# Designing a minibinder against a glutamine amidotransferase

The target is a glutamine amidotransferase from Armatimonadota, possibly a single domain of it.

Target sequence: MIVYVGFAQRDEWANWAAVYARHAERFEAASGRRCLTVPYDMAEPDLMDRLEPEAVALSGFARSFETYDPADLAPILAWVRTAQTTPILAICGSHQLIGYLFNGETEDGRRLEDRPMRLRRHGEPIVNADYHPEHFMERGFYELEIVEEDPLFAGCGRPPIVMESHYCEIKRLPPGFRLLASTPECRIQAMRHTERPLVGVQFHPEDYTEAFPDGRRILEAFFAEHLTEPVATSSQQHTPAPCR

Starting binder: MLKNYFRVYYKDKNGHYEFFEVYSDSPELTEEEIKKGFKEFLEFIGVDPDDEESHEFIVDNPGYIYI

Structure prediction before any mutation:
Amino acid sequence: MIVYVGFAQRDEWANWAAVYARHAERFEAASGRRCLTVPYDMAEPDLMDRLEPEAVALSGFARSFETYDPADLAPILAWVRTAQTTPILAICGSHQLIGYLFNGETEDGRRLEDRPMRLRRHGEPIVNADYHPEHFMERGFYELEIVEEDPLFAGCGRPPIVMESHYCEIKRLPPGFRLLASTPECRIQAMRHTERPLVGVQFHPEDYTEAFPDGRRILEAFFAEHLTEPVATSSQQHTPAPCR
Amino acid sequence: MLKNYFRVYYKDKNGHYEFFEVYSDSPELTEEEIKKGFKEFLEFIGVDPDDEESHEFIVDNPGYIYI
Repeated sequence: MIVYVGFAQRDEWANWAAVYARHAERFEAASGRRCLTVPYDMAEPDLMDRLEPEAVALSGFARSFETYDPADLAPILAWVRTAQTTPILAICGSHQLIGYLFNGETEDGRRLEDRPMRLRRHGEPIVNADYHPEHFMERGFYELEIVEEDPLFAGCGRPPIVMESHYCEIKRLPPGFRLLASTPECRIQAMRHTERPLVGVQFHPEDYTEAFPDGRRILEAFFAEHLTEPVATSSQQHTPAPCR
Repeated sequence: MLKNYFRVYYKDKNGHYEFFEVYSDSPELTEEEIKKGFKEFLEFIGVDPDDEESHEFIVDNPGYIYI
């Protein structure tokens, strides 16, 4: 079973439910597993251990880090610290959260802050006046610069083309991670932990189209690398061999 | 009211595929609907519509939405 941890806050969950259902269907299609969506503030270690996920995806965010109570983030962060063998794909806001965690920036219990990309240049649009209006946004399908070849990109075109939708980024590659991909505006587009099956991506592999399919291929590659083949459940495989 | 929802992608002047949203009663967008949506989007983001003449559009139809 795949567990998809959604980072929409309680008061916006209804607005995101259909989007999370669409993501979960795509994770099911890419993995051959069933997918269960869990709110981030319920994803504490005891629940996650009981669910026994074969892999976990962590969603992007719709709100700035400043809006998150550290007490509400603490359970999922505690689980991530202990999940040494569980495969994790952290997406967009969750990719940045992994950056904060492994850079030691969650230890004092203070609110996290957004770290925007560069300021807008003359003529660059304001896409959302209420969310970092002075800062540049990567929005739409972008070519990835592969810094290090990785199984994650094996099925992709060259260059891979993926959906971006972000104002903020990881500023410093955390210890124990390798840098896999960049864009000209955002250096840390993909990173992989050197010892754990933990991958973070700034882009949205779950938001692919027929015209731009590389996100799907990245999901397929992630699950193919980290999941064991499912045991076939046909009656032939569950039937004991007859004694002759 | 139930509408067909579209994302329409175009290559911006920086070479990236930006997109705008179009809602239509029809299951397929007309060229006129695409051009209208593009102009409205450029105005929304503060770009002079007369300065953008790209006509190569990629249409994605993820489904229906109530608006």

The structures and binding effects described here may be plausible, but all are computed and none is measured.

## Strands 3 and 1

Q: Binder Y64, on strand 3, makes no lasting contact with the target. What does Y64T do?

A: The edit is predicted to be tolerated, with no gain, so the starting design remains the incumbent. The binder shifts on the target, but T64 finds no steady partner either, which suggests that the ring contributes little at this stage.

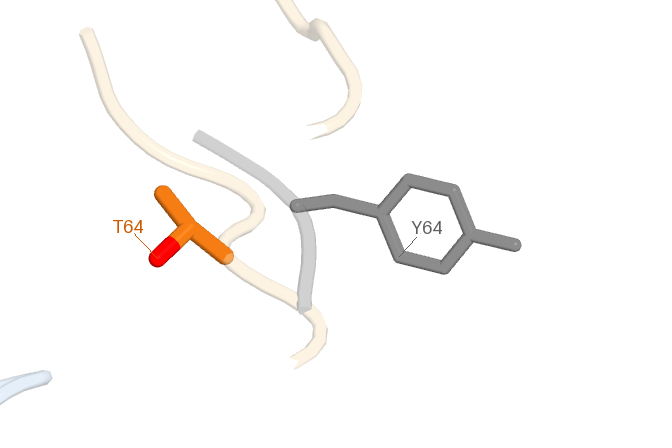
Y64T, with the old binder laid onto the new pose, the old side chain gray and the new one orange; target residues, blue in close-ups, are too distant to appear here. Here and below, any dashes link polar atoms that lie close in one sampled model; some don't hold up in repeat predictions, and the text doesn't count them.

Q: Binder P62, also on strand 3, only grazes target R22. How does P62M fare?

A: It outperforms the incumbent in silico and is carried forward. M62 brushes target V19, R22 and D207. A longer side chain, or a backbone freed from proline's ring, may help, though such light contacts do not settle the reason.

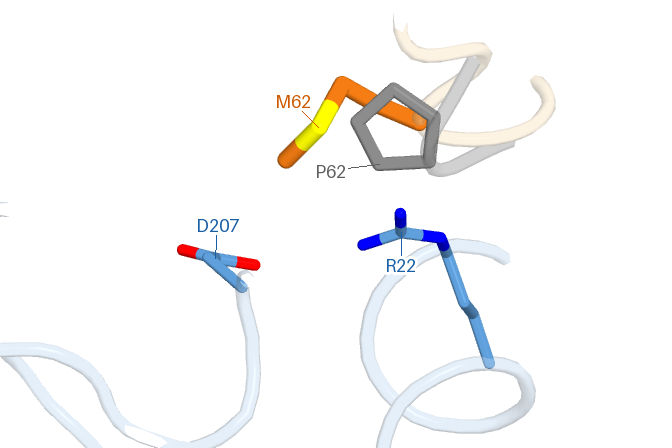
P62M beside target R22 and D207, with the old binder laid onto the new pose.

Q: On strand 1, binder Y5 lightly touches target W16 and V19. What happens when Y5F removes its hydroxyl?

A: The variant ranks about level with the incumbent, and Y5 stays. F5 keeps only a faint contact with target V19, so the hydroxyl seems to matter little.

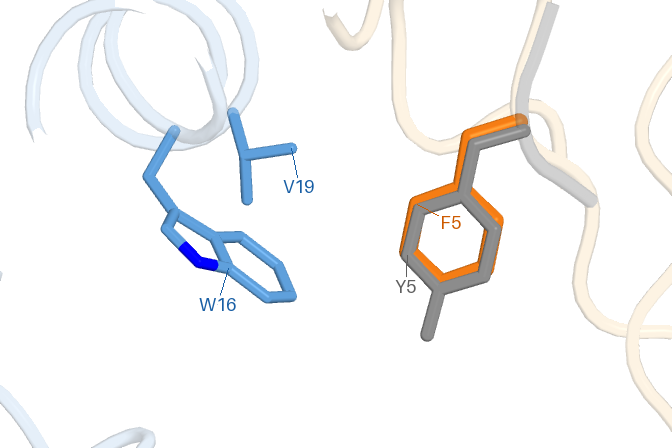
Y5F near target W16 and V19.

## Strand 2 at the target's sheet

Q: Binder Y17 forms a backbone-to-backbone hydrogen bond with target F141 and rests against target F212. What follows from Y17V?

A: The variant is predicted to bind better and becomes the incumbent. V17 keeps both interactions and also packs against F141. Elsewhere, binder Y5 settles onto target V19, and binder H16 onto target G140. Valine favors strand geometry, and its smaller size may let the two proteins fit more closely.

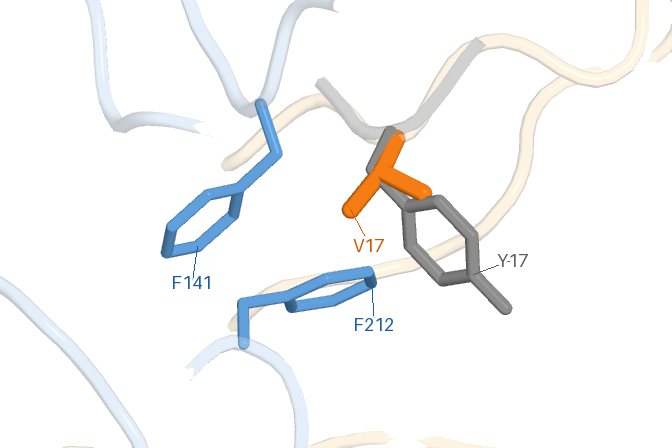
Y17V with target F141 and F212.

## Strand 3 beside a target loop

Q: Binder D60 forms a salt bridge with target R22 and lies against target T209. How does D60F compare?

A: It ranks far lower and is dropped. No reliable placement on the target emerges, so its contacts cannot be read. Phenylalanine removes the charge that pairs with arginine and adds bulk, and either could be responsible.

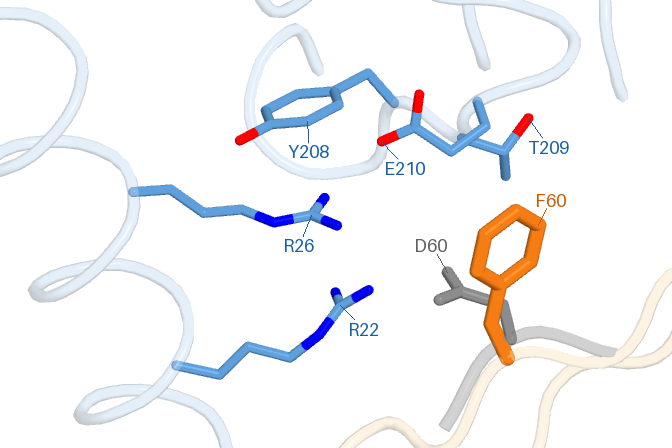
D60F laid onto the earlier pose, among target R22, R26, Y208, T209 and E210.

Q: Binder I58 just reaches target A211 and F212. What is the effect of I58F?

A: This variant underperforms in silico, and I58 is retained. F58 has no persistent target contact. Binder Y9 also loses its packing with target M163, binder I65 loses target W16, and binder N61 loses its backbone hydrogen bond to target R22. These scattered losses suggest that the ring disturbs how the binder sits.

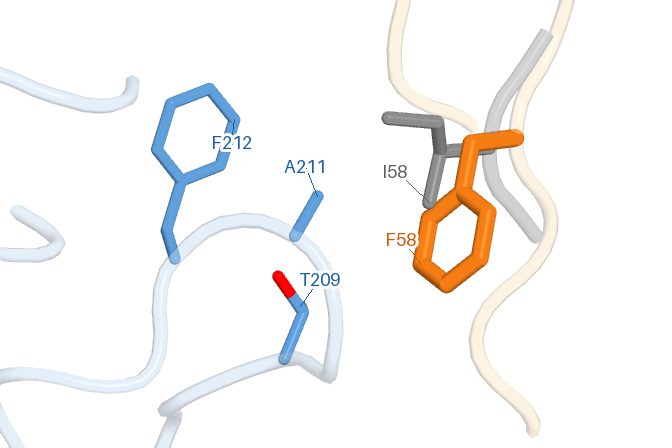
I58F near target T209, A211 and F212.

Q: I58V shortens the same binder side chain, at the fringe of target A211 and F212, by one carbon. Where does it rank?

A: It ranks lower than the incumbent and is set aside. V58 has no steady hold on the target, and binder D60 no longer packs against target T209. With both a larger and a smaller residue falling short, isoleucine may be a close fit here despite its light contacts.

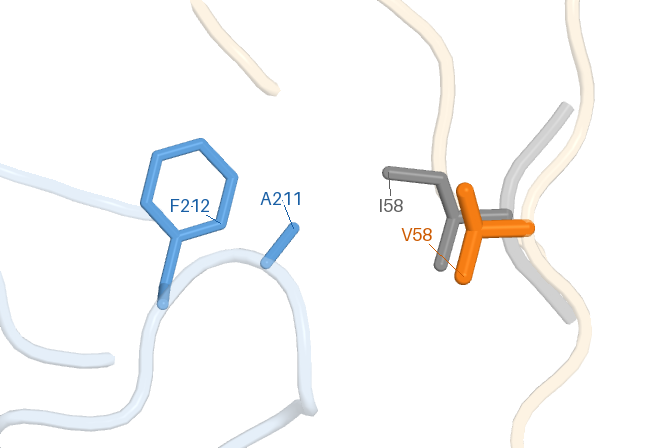
I58V near target A211 and F212.

## Across the binder's sheet

Q: On strand 2, binder F19 lies against target R139 and G140, and its backbone hydrogen-bonds to R139. What does F19A do?

A: The edit is predicted to be severely damaging and is not kept. The variant has no convincing pose. Alanine could in principle make the same backbone bond, so the lost packing of the ring is the likelier cause.

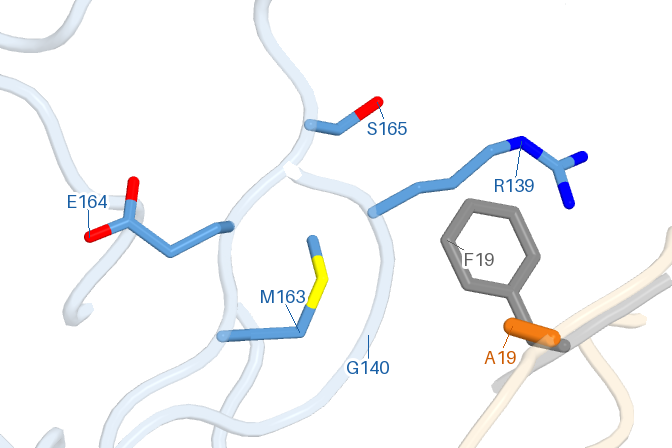
F19A laid onto the earlier pose, with target R139, G140, M163, E164 and S165.

Q: On strand 3, binder I65 sits against target N15 and W16, both in a helix. How does I65M fare?

A: It ranks higher and takes over as the incumbent. M65 packs against W16 but not N15, and binder I45 loses its contact with target V127. Flexible methionine may fit the tryptophan ring more comfortably, but the contacts alone do not explain the gain.

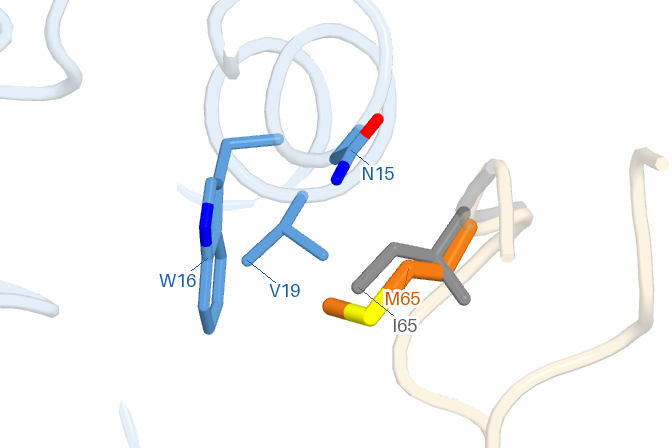
I65M with target N15, W16 and V19.

Q: Binder E18, on strand 2, runs alongside target R139 and forms a salt bridge with it. What comes of E18S?

A: The variant is predicted to bind worse, so E18 stays. S18 hydrogen-bonds to the backbone of R139, and binder F19 gains contact with target M163. Apparently neither makes up for a long, negatively charged side chain beside the arginine.

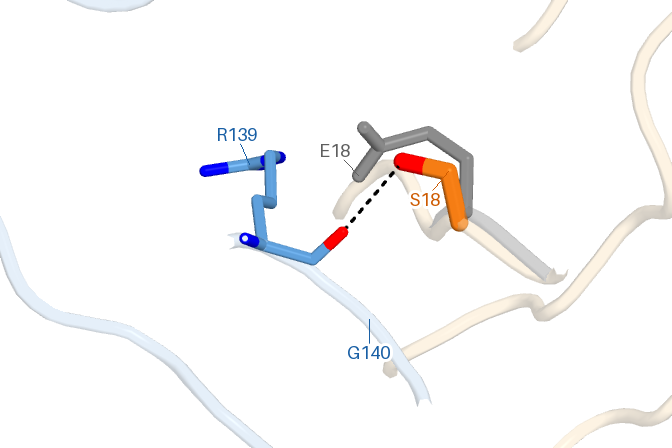
E18S beside target R139 and G140.

Q: From strand 1, binder Y9 presses against target F141, M163 and T209. What does Y9F change?

A: The ranking hardly moves, and the incumbent stands. F9 still meets F141 and M163 but loses T209, while binder F19 picks up target M163. The aromatic ring, rather than its hydroxyl, probably does most of the work.

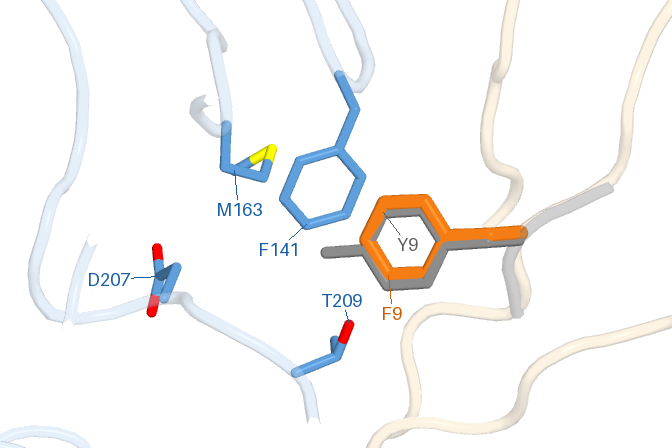
Y9F among target F141, M163, D207 and T209.

## The binder's helix and strand 2

Q: Binder G37 lies in the helix, with no steady target contact. How does G37A compare with the incumbent?

A: It underperforms in silico and is discarded. A37 does not engage the target either, so the contacts offer no explanation. Although alanine usually suits a helix, its methyl group might crowd the binder's own fold here.

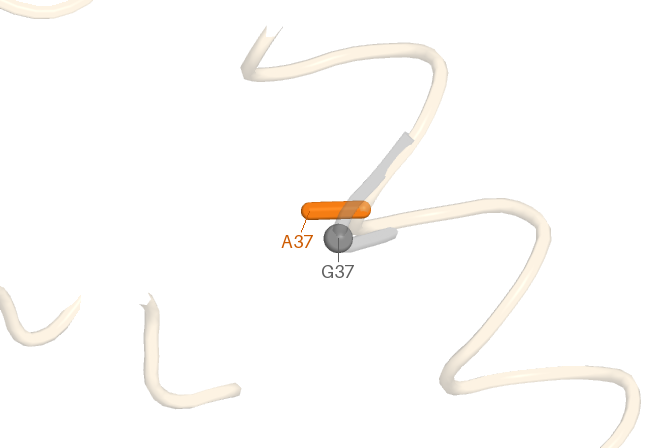
G37A, with no target residue close enough to be drawn.

Q: Further along the helix, binder F41 leans on target R139. What is predicted for F41D?

A: The variant ranks far lower, and F41 is kept. No dependable pose is found. Aspartate could pair with arginine in principle, but it is short and costly to bury. The ring probably supplies a broad surface for R139 and may also support the binder's core.

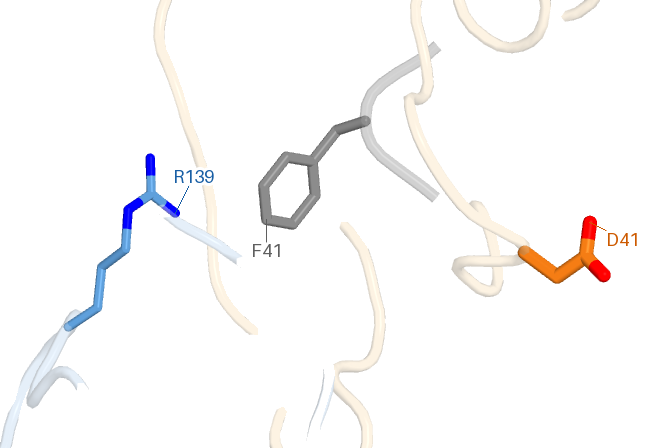
F41D laid onto the earlier pose, next to target R139.

Q: Binder F19 packs against target R139 and G140 from strand 2, with a backbone hydrogen bond to R139. What about F19D?

A: This edit is predicted to be highly damaging and is left behind. As with F19A, the binder cannot be placed with confidence. Both replacements remove the ring, which suggests that the position needs a large nonpolar surface and that a negative charge is no substitute.

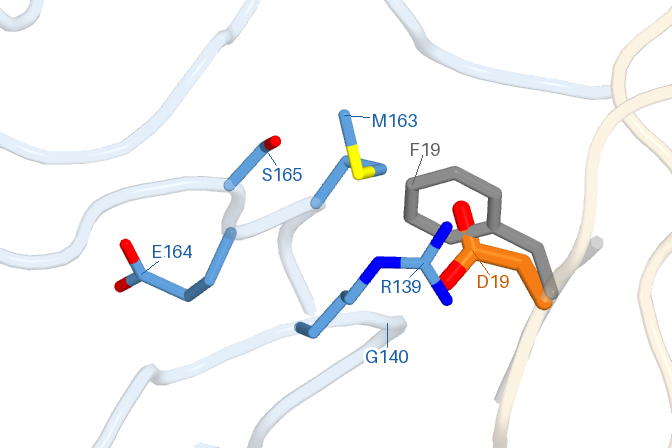
F19D laid onto the earlier pose, with target R139, G140, M163, E164 and S165.

## Strand 3 around target R22

Q: Binder D60 pairs with the charge of target R22 and touches target T209. How does D60W fare?

A: It underperforms by a wide margin in silico, so D60 remains. W60 packs against target R26 instead. Binder F19 gains target M163 and binder Y64 gains target A18, but binder F41 leaves target R139 and binder N61 loses its backbone bond to R22. Together with D60F, this suggests that aromatic bulk cannot replace a small acid here.

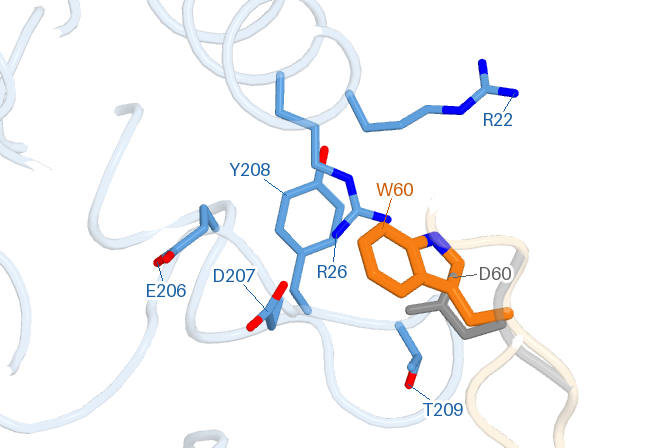
D60W among target R22, R26, E206, D207, Y208 and T209.

Q: Binder N61 hydrogen-bonds through its backbone to target R22. What does N61K do?

A: The variant is predicted to bind better and becomes the incumbent. K61 only skims R22, while binder Y64 now packs against target A18. Strand 3 may have settled differently along the target helix, but the contacts at position 61 do not account for the improvement.

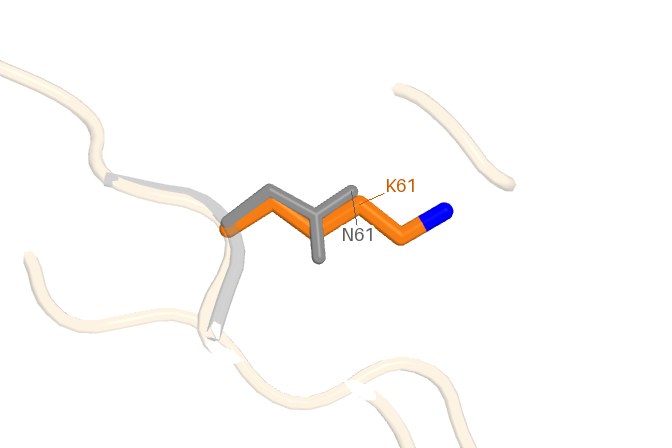
N61K, with no target residue near enough to be shown.

## The whole interface

The best design carries Y17V, N61K, P62M and I65M, and ranks far higher than the start, with a confidently predicted interface.

Final binder: MLKNYFRVYYKDKNGHVEFFEVYSDSPELTEEEIKKGFKEFLEFIGVDPDDEESHEFIVDKMGYMYI

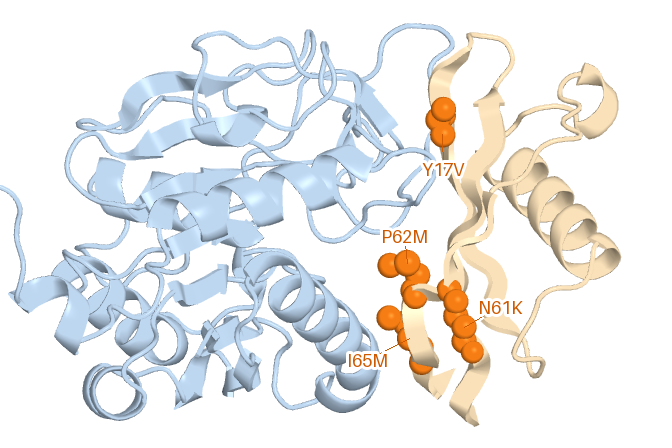
The final complex, with the target pale blue, the binder pale orange and the side chains that differ from the start as orange spheres.

The predictions favor a binder strand that pairs with the backbone of target F141, with compact valine preferred to tyrosine at binder position 17. Nearby, binder H16 meets target R139, G140 and Y142, and either tyrosine or phenylalanine at binder position 9 covers target F141 and M163. Target R139 is best served by both charge and packing, with glutamate at binder position 18 and aromatic rings at 19 and 41.

The favored design has two further salt bridges, binder D60 with target R22 and binder R7 with target D207, although no edit tests R7. Along strand 3, the predictions prefer isoleucine at 58, lysine at 61 and methionine at 62 and 65, the last resting on target W16.

They disfavor aromatic residues at binder position 60, small or acidic replacements for F19, aspartate for F41 and serine for E18. They also argue against assuming that a residue with little target contact is free to change, since the edits at binder G37 and I58 all rank lower.